User: The target is thioredoxin from Pseudomonadota: MADTSVPDFFQRFPMERVTTGELDAELARDDDRIVILFLWGRDCPNCDIAKRQILLTPERFAWPEVRWLHDNVYDDPKMATRFGLHGIPALFVFHRGKKLGRITSWPGADAFVDAVNRQIAATGATA
The starting minibinder is: MKIYVRLIKNGDKVFLEINEKSGYEYELIPINVDPDDEEEVRRLLEYVRKKYPGYEVIYIPPQ

Backbone model:
């Protein structure tokens, strides 16, 4: 598993790991937060950029209105099939079990934060 | 129903943002479109109109 250049990322910025088989139950929870599902894997320079930018300013990505999930799609390829992925990183956004949309590749920290803030405002999600 | 379309520059990369007012149709994806090329933008907007039939497509030019 020498497939990450950002060591201990998930210890330094915790996200809940979820497999394809677990995803429906996790999205069905009675939780008003926005769910962001971060799909990543090995040999992914844009995944590494995303992780590094998150670690540079982690407070910008730690919304109380957001629940972070993640999955390594090389270890769980059914997740890539489920979402019809053509590349990683891919971040899927949900609220109350409904898919709101996706952010693919990595658009940079500012654009990503603006996008999530718009989703929080539009949905009225609360912590 | 309205869909707002923006092209967002980040360095030398361009991203397409599609945002429906209620937040239930949202995409932010990389795209190979020159925002200063009127024909490329026109073709993009035709594609978006076909993808989202029944929506009024509103293009917000980059600043």
């Amino acid at each position: 598993m020498a497939d990450t250049s950002v060591p201990d990322f998930f210890q330094r910025f915790p996200m809940e790991r979820v497999t394809t088989g677990e995803l429906d139950a996790e999205l069905a929870r009675d939780d008003d937060r926005i769910v962001i599902l971060f799909l990543w894997g090995r040999d992914c320079p844009n995944c590494d950029i995303a992780k590094r930018q998150i670690l540079l300013t982690p407070e910008r990505f730690a919304w109380p209105e957001v629940r972070w999930l993640h999955d390594n799609v090389y270890d769980d390829p059914k997740m890539a099939t489920r979402f019809g992925l053509h590349g990683i990183p891919a971040l899927f956004v949900f609220h109350r079990g409904k898919k709101l949309g996706r952010i693919t590749s990595w658009p940079g920290a500012d654009a990503f934060v603006d996008a999530v803030n718009r989703q929080i405002a539009a949905t009225g999600a609360t912590a | 129903m309205k869909i707002y379309v923006r092209l967002i520059k980040n360095g030398d990369k361009v991203f397409l943002e599609i945002n429906e007012k209620s937040g239930y149709e949202y995409e932010l994806i990389p795209i190979n479109v020159d925002p200063d090329d009127e024909e490329e933008v026109r073709r993009l907007l035709e594609y978006v109109r076909k993808k989202y039939p029944g929506y009024e497509v509103i293009y917000i030019p980059p600043q």
All structures and outcomes here are computed, not measured.

What happens if the binder changes from Y to W at position 24 and P to N at 30?

Advisor: This variant is a poorer predicted binder than the start, which remains the reference. Neither docks convincingly, so contacts cannot explain these changes to a loop (24) and the third strand (30).

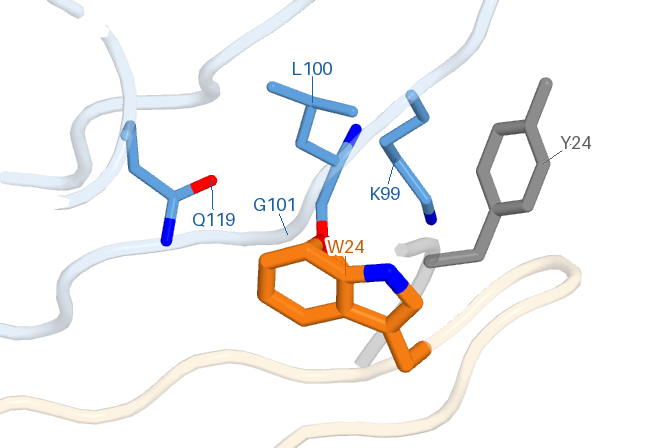
Y to W at position 24 near target K99, L100 and Q119, with old side chains gray, new ones orange and target residues blue. The close-ups each come from a single predicted structure, whose polar contacts are dashed; the description keeps to bonds found in a majority of the models.

User: What about E to V at 17 and Y to H at 24?

Advisor: The pair is predicted to impair binding. The second strand loses a negative charge and the loop gets a smaller ring, but placement stays uncertain.

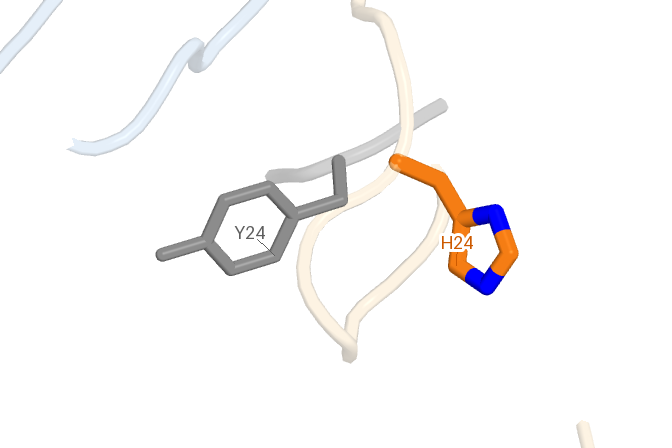
Y to H at position 24, with no target residue near enough to draw.

User: Y to F at 24 and Y to I at 26?

Advisor: These are predicted to destabilize the complex. Both remove hydroxyls, from the loop and third strand, with no dependable interface to interpret.

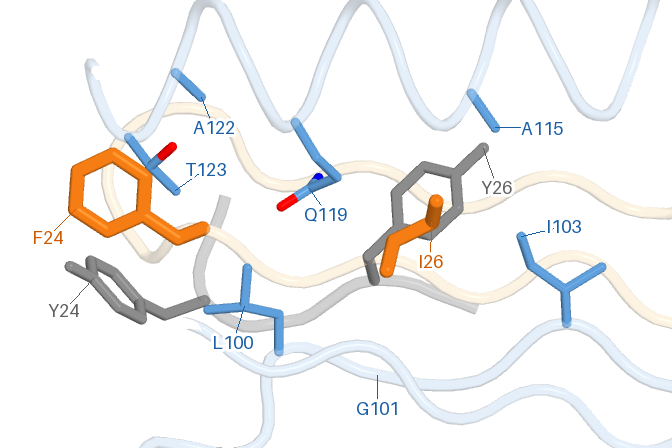
Y to F at 24 and Y to I at 26, near target L100, I103 and Q119.

User: N to H at 19 and P to F at 30?

Advisor: Predicted binding is impaired. Aromatic rings on the second and third strands leave the docking unresolved.

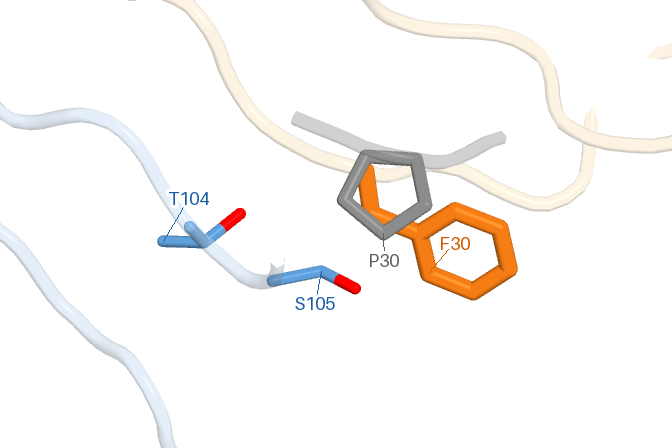
P to F at 30, near target T104 and S105.

User: Y to I at 26 and L to V at 28?

Advisor: The result is a poorer predicted binder. Both third-strand side chains shrink, and no reliable arrangement shows why that hurts. The start is still the reference.

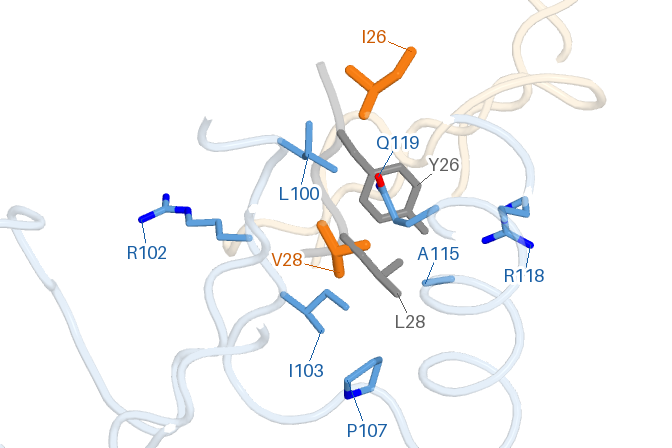
Y to I at 26 and L to V at 28, near target L100, I103 and P107.

User: N to Y at 10 and I to M at 29?

Advisor: Together they are predicted to stabilize the complex, giving a new reference with a defined interface. First-strand Y10 hydrogen-bonds to target Q53 and rests against P107 and G108, while third-strand M29 only grazes target T104. Tyrosine's broad ring and polar tip plausibly matter more, though neither change is isolated.

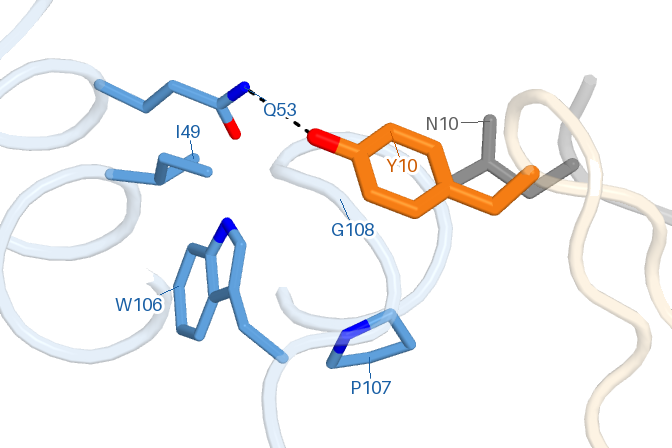
N to Y at 10, near target Q53, P107 and G108.

User: Y to G at 10, E to K at 17 and P to Q at 30?

Advisor: This is a far poorer predicted binder, and its placement becomes uncertain. Glycine removes the ring, lysine reverses the charge that pairs with target R118, and glutamine replaces a proline nestled against target T104 and S105. Any could contribute.

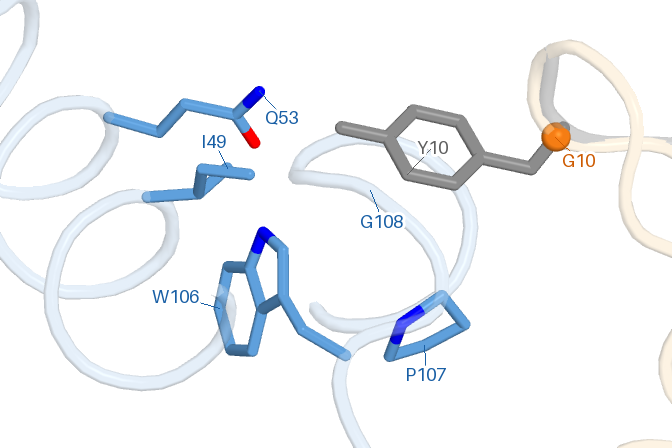
Y to G at 10, overlaid on the reference near target Q53, W106 and P107.

User: E to S at 17 and L to I at 28?

Advisor: These are predicted to impair binding severely, leaving no trustworthy docking. In the reference, binder L28 contacts target I103 and P107, and its backbone hydrogen-bonds to R102 and T104. Isoleucine stays hydrophobic, whereas serine cannot replace the salt bridge to target R118, making that the likelier cause.

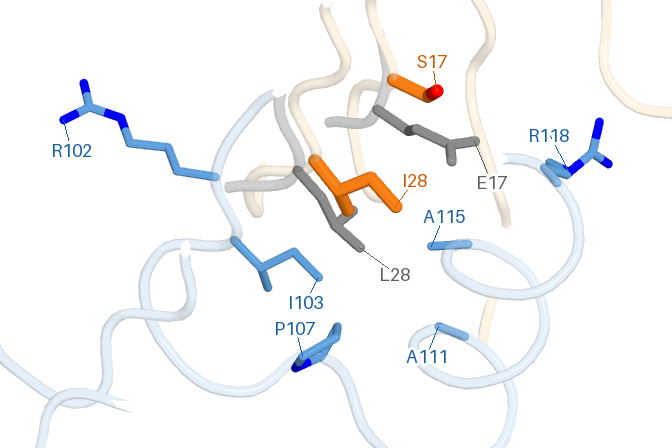
E to S at 17 and L to I at 28, near target I103, P107 and R118.

User: Y to F at 10 and P to L at 30?

Advisor: The complex is predicted to be greatly destabilized, and its arrangement is unclear. Phenylalanine lacks the hydroxyl for target Q53, and leucine may fit target T104 and S105 less well than compact proline. Their effects cannot be separated.

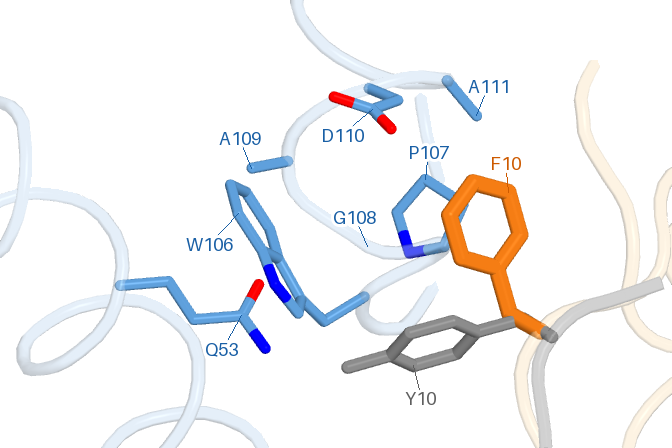
Y to F at 10, overlaid on the reference near target Q53, P107 and G108.

User: Y to K at 24, Y to F at 26 and L to I at 28?

Advisor: This much better predicted binder becomes the reference. Binder F26 keeps tyrosine's backbone hydrogen bonds and contacts with target I103 and Q119, trading A115 for V93, L100 and G101. A ring without a hydroxyl may suit that largely nonpolar patch. Binder K24 only brushes the target, Y10 gains target W106, and I28 keeps leucine's contacts, which further implicates serine 17 in the earlier loss.

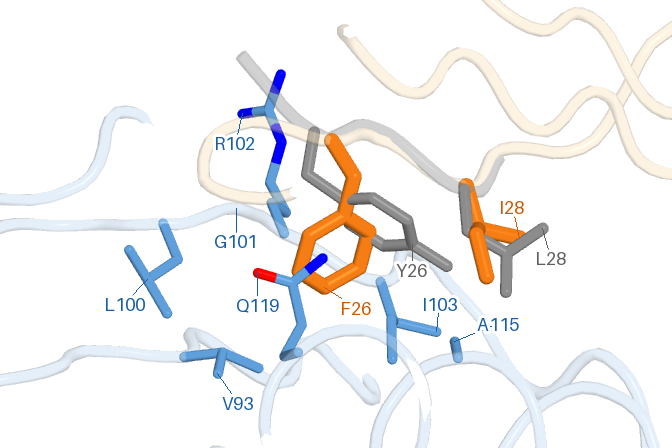
Y to F at 26 and L to I at 28, near target V93, L100 and I103.

User: E to T at 17 and I to N at 28?

Advisor: Predicted binding is sharply impaired, with no settled placement. Threonine gives up the salt bridge to target R118, and polar asparagine probably suits target I103 and P107 poorly.

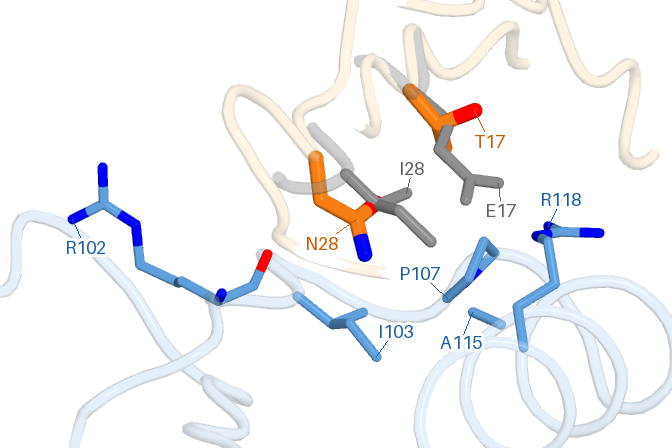
E to T at 17 and I to N at 28, overlaid on the reference near target I103, P107 and R118.

User: I to V at 3 and K to E at 21?

Advisor: The pair is predicted to improve binding and carries forward as the reference. First-strand position 3 has no persistent target contact either way, loop residue E21 now skims target A122, and binder F26 loses its backbone bond to target R102. These contacts do not explain the gain.

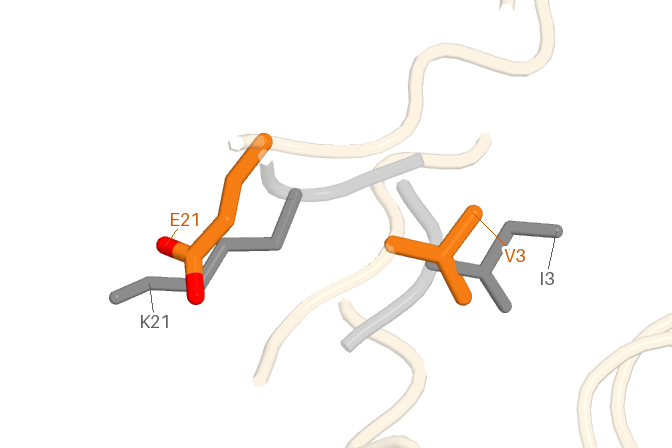
I to V at 3 and K to E at 21, with no target residue near enough to draw.

User: R to D at 6, K to Q at 13 and G to N at 23?

Advisor: These are predicted to destabilize the complex substantially. First-strand R6 lies against target R118 despite their like charges, and aspartate loses that contact without forming a salt bridge. Second-strand Q13 loses a faint contact with target N46, and loop residue N23 shifts glycine's light contacts. Binder E25 gains a salt bridge to target K99, evidently not enough. Lost arginine packing or glycine flexibility might be responsible.

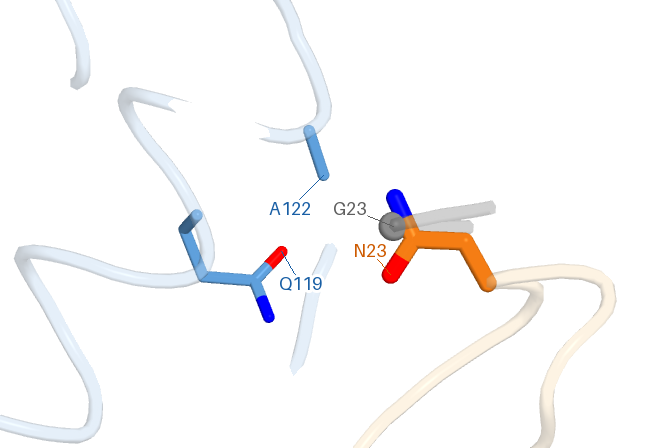
G to N at 23, near target Q119 and A122.

User: F to I at 15, F to L at 26 and I to R at 28?

Advisor: A much poorer predicted binder results, without a credible docking. Second-strand F15 loses the ring that covers target S105, W106 and P107, position 26 also loses its ring, and arginine brings charge to a hydrophobic site. All plausibly erode packing.

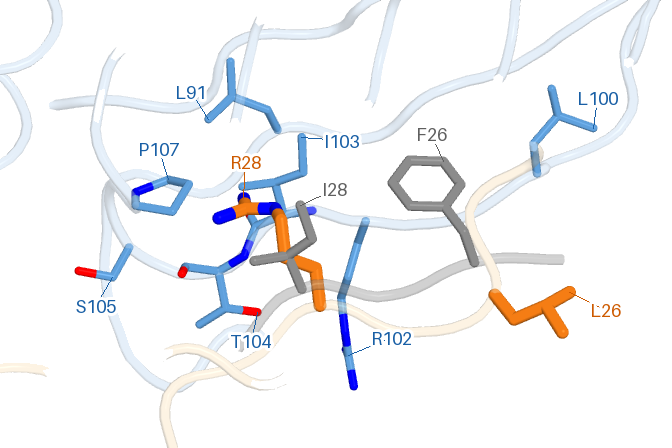
F to L at 26 and I to R at 28, overlaid on the reference near target L100, I103 and P107.

User: Y to L at 10 and E to R at 27?

Advisor: They are predicted to impair binding. Binder L10 still meets target P107 and G108 but loses Q53 and W106. On the third strand, R27 turns a salt bridge with target R102 into a meeting of like charges. These losses seem to outweigh contacts gained by binder E25 and F26.

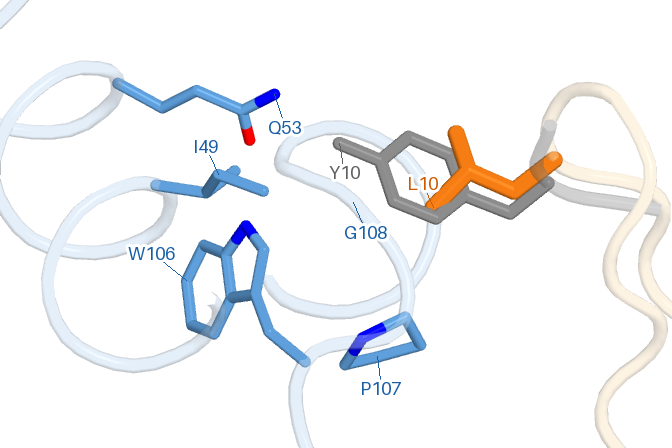
Y to L at 10, near target Q53, W106 and P107.

User: S to E at 22 and F to I at 26?

Advisor: The predicted complex is destabilized. Loop residue E22 loses serine's slight contact with target A122. Binder I26 regains the backbone bond to target R102 but no longer packs against V93, G101 or I103, suggesting it covers too little of the patch.

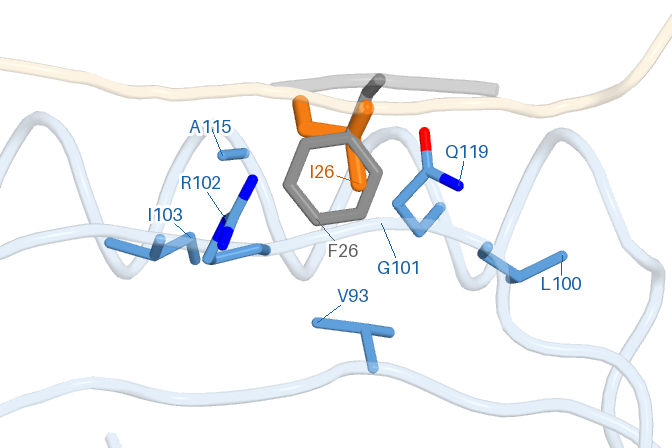
F to I at 26, near target V93, L100 and I103.

User: Which design is best overall, and what does this target want?

Advisor: The best, a far better predicted binder than the start, carries V3, Y10, E21, K24, F26, I28 and M29: MKVYVRLIKYGDKVFLEINEESGKEFEIMPINVDPDDEEEVRRLLEYVRKKYPGYEVIYIPPQ

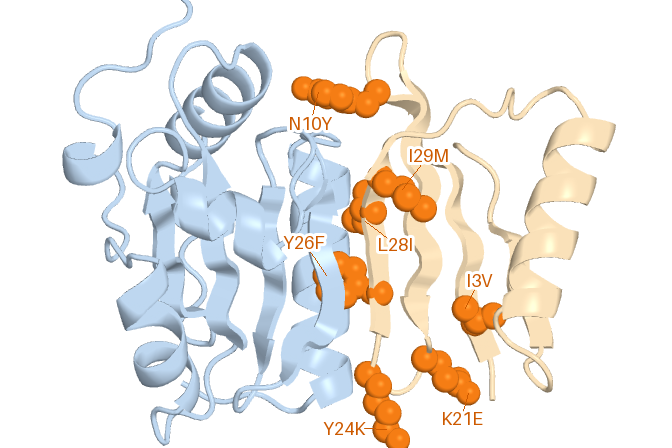
The final complex, with the target pale blue, the binder pale orange and changed side chains as orange spheres.

The predictions favor a binder strand pairing with the target backbone from L100 to T104. It carries phenylalanine at 26 for target V93, L100 and I103, a hydrophobic residue at 28 for I103 and P107, and proline at 30 for T104 and S105. Binder Y10 and F15 lay aromatic rings over target W106 and P107, with Y10 also hydrogen-bonding to Q53. Glutamates at 17 and 27 complement target R118 and R102, while binder R6 and I8 pack against R118 and A111.

Although changes always come in groups, the predictions argue against removing these rings or Y10's hydroxyl, neutralizing or reversing the glutamates, and putting polar or charged side chains at 28.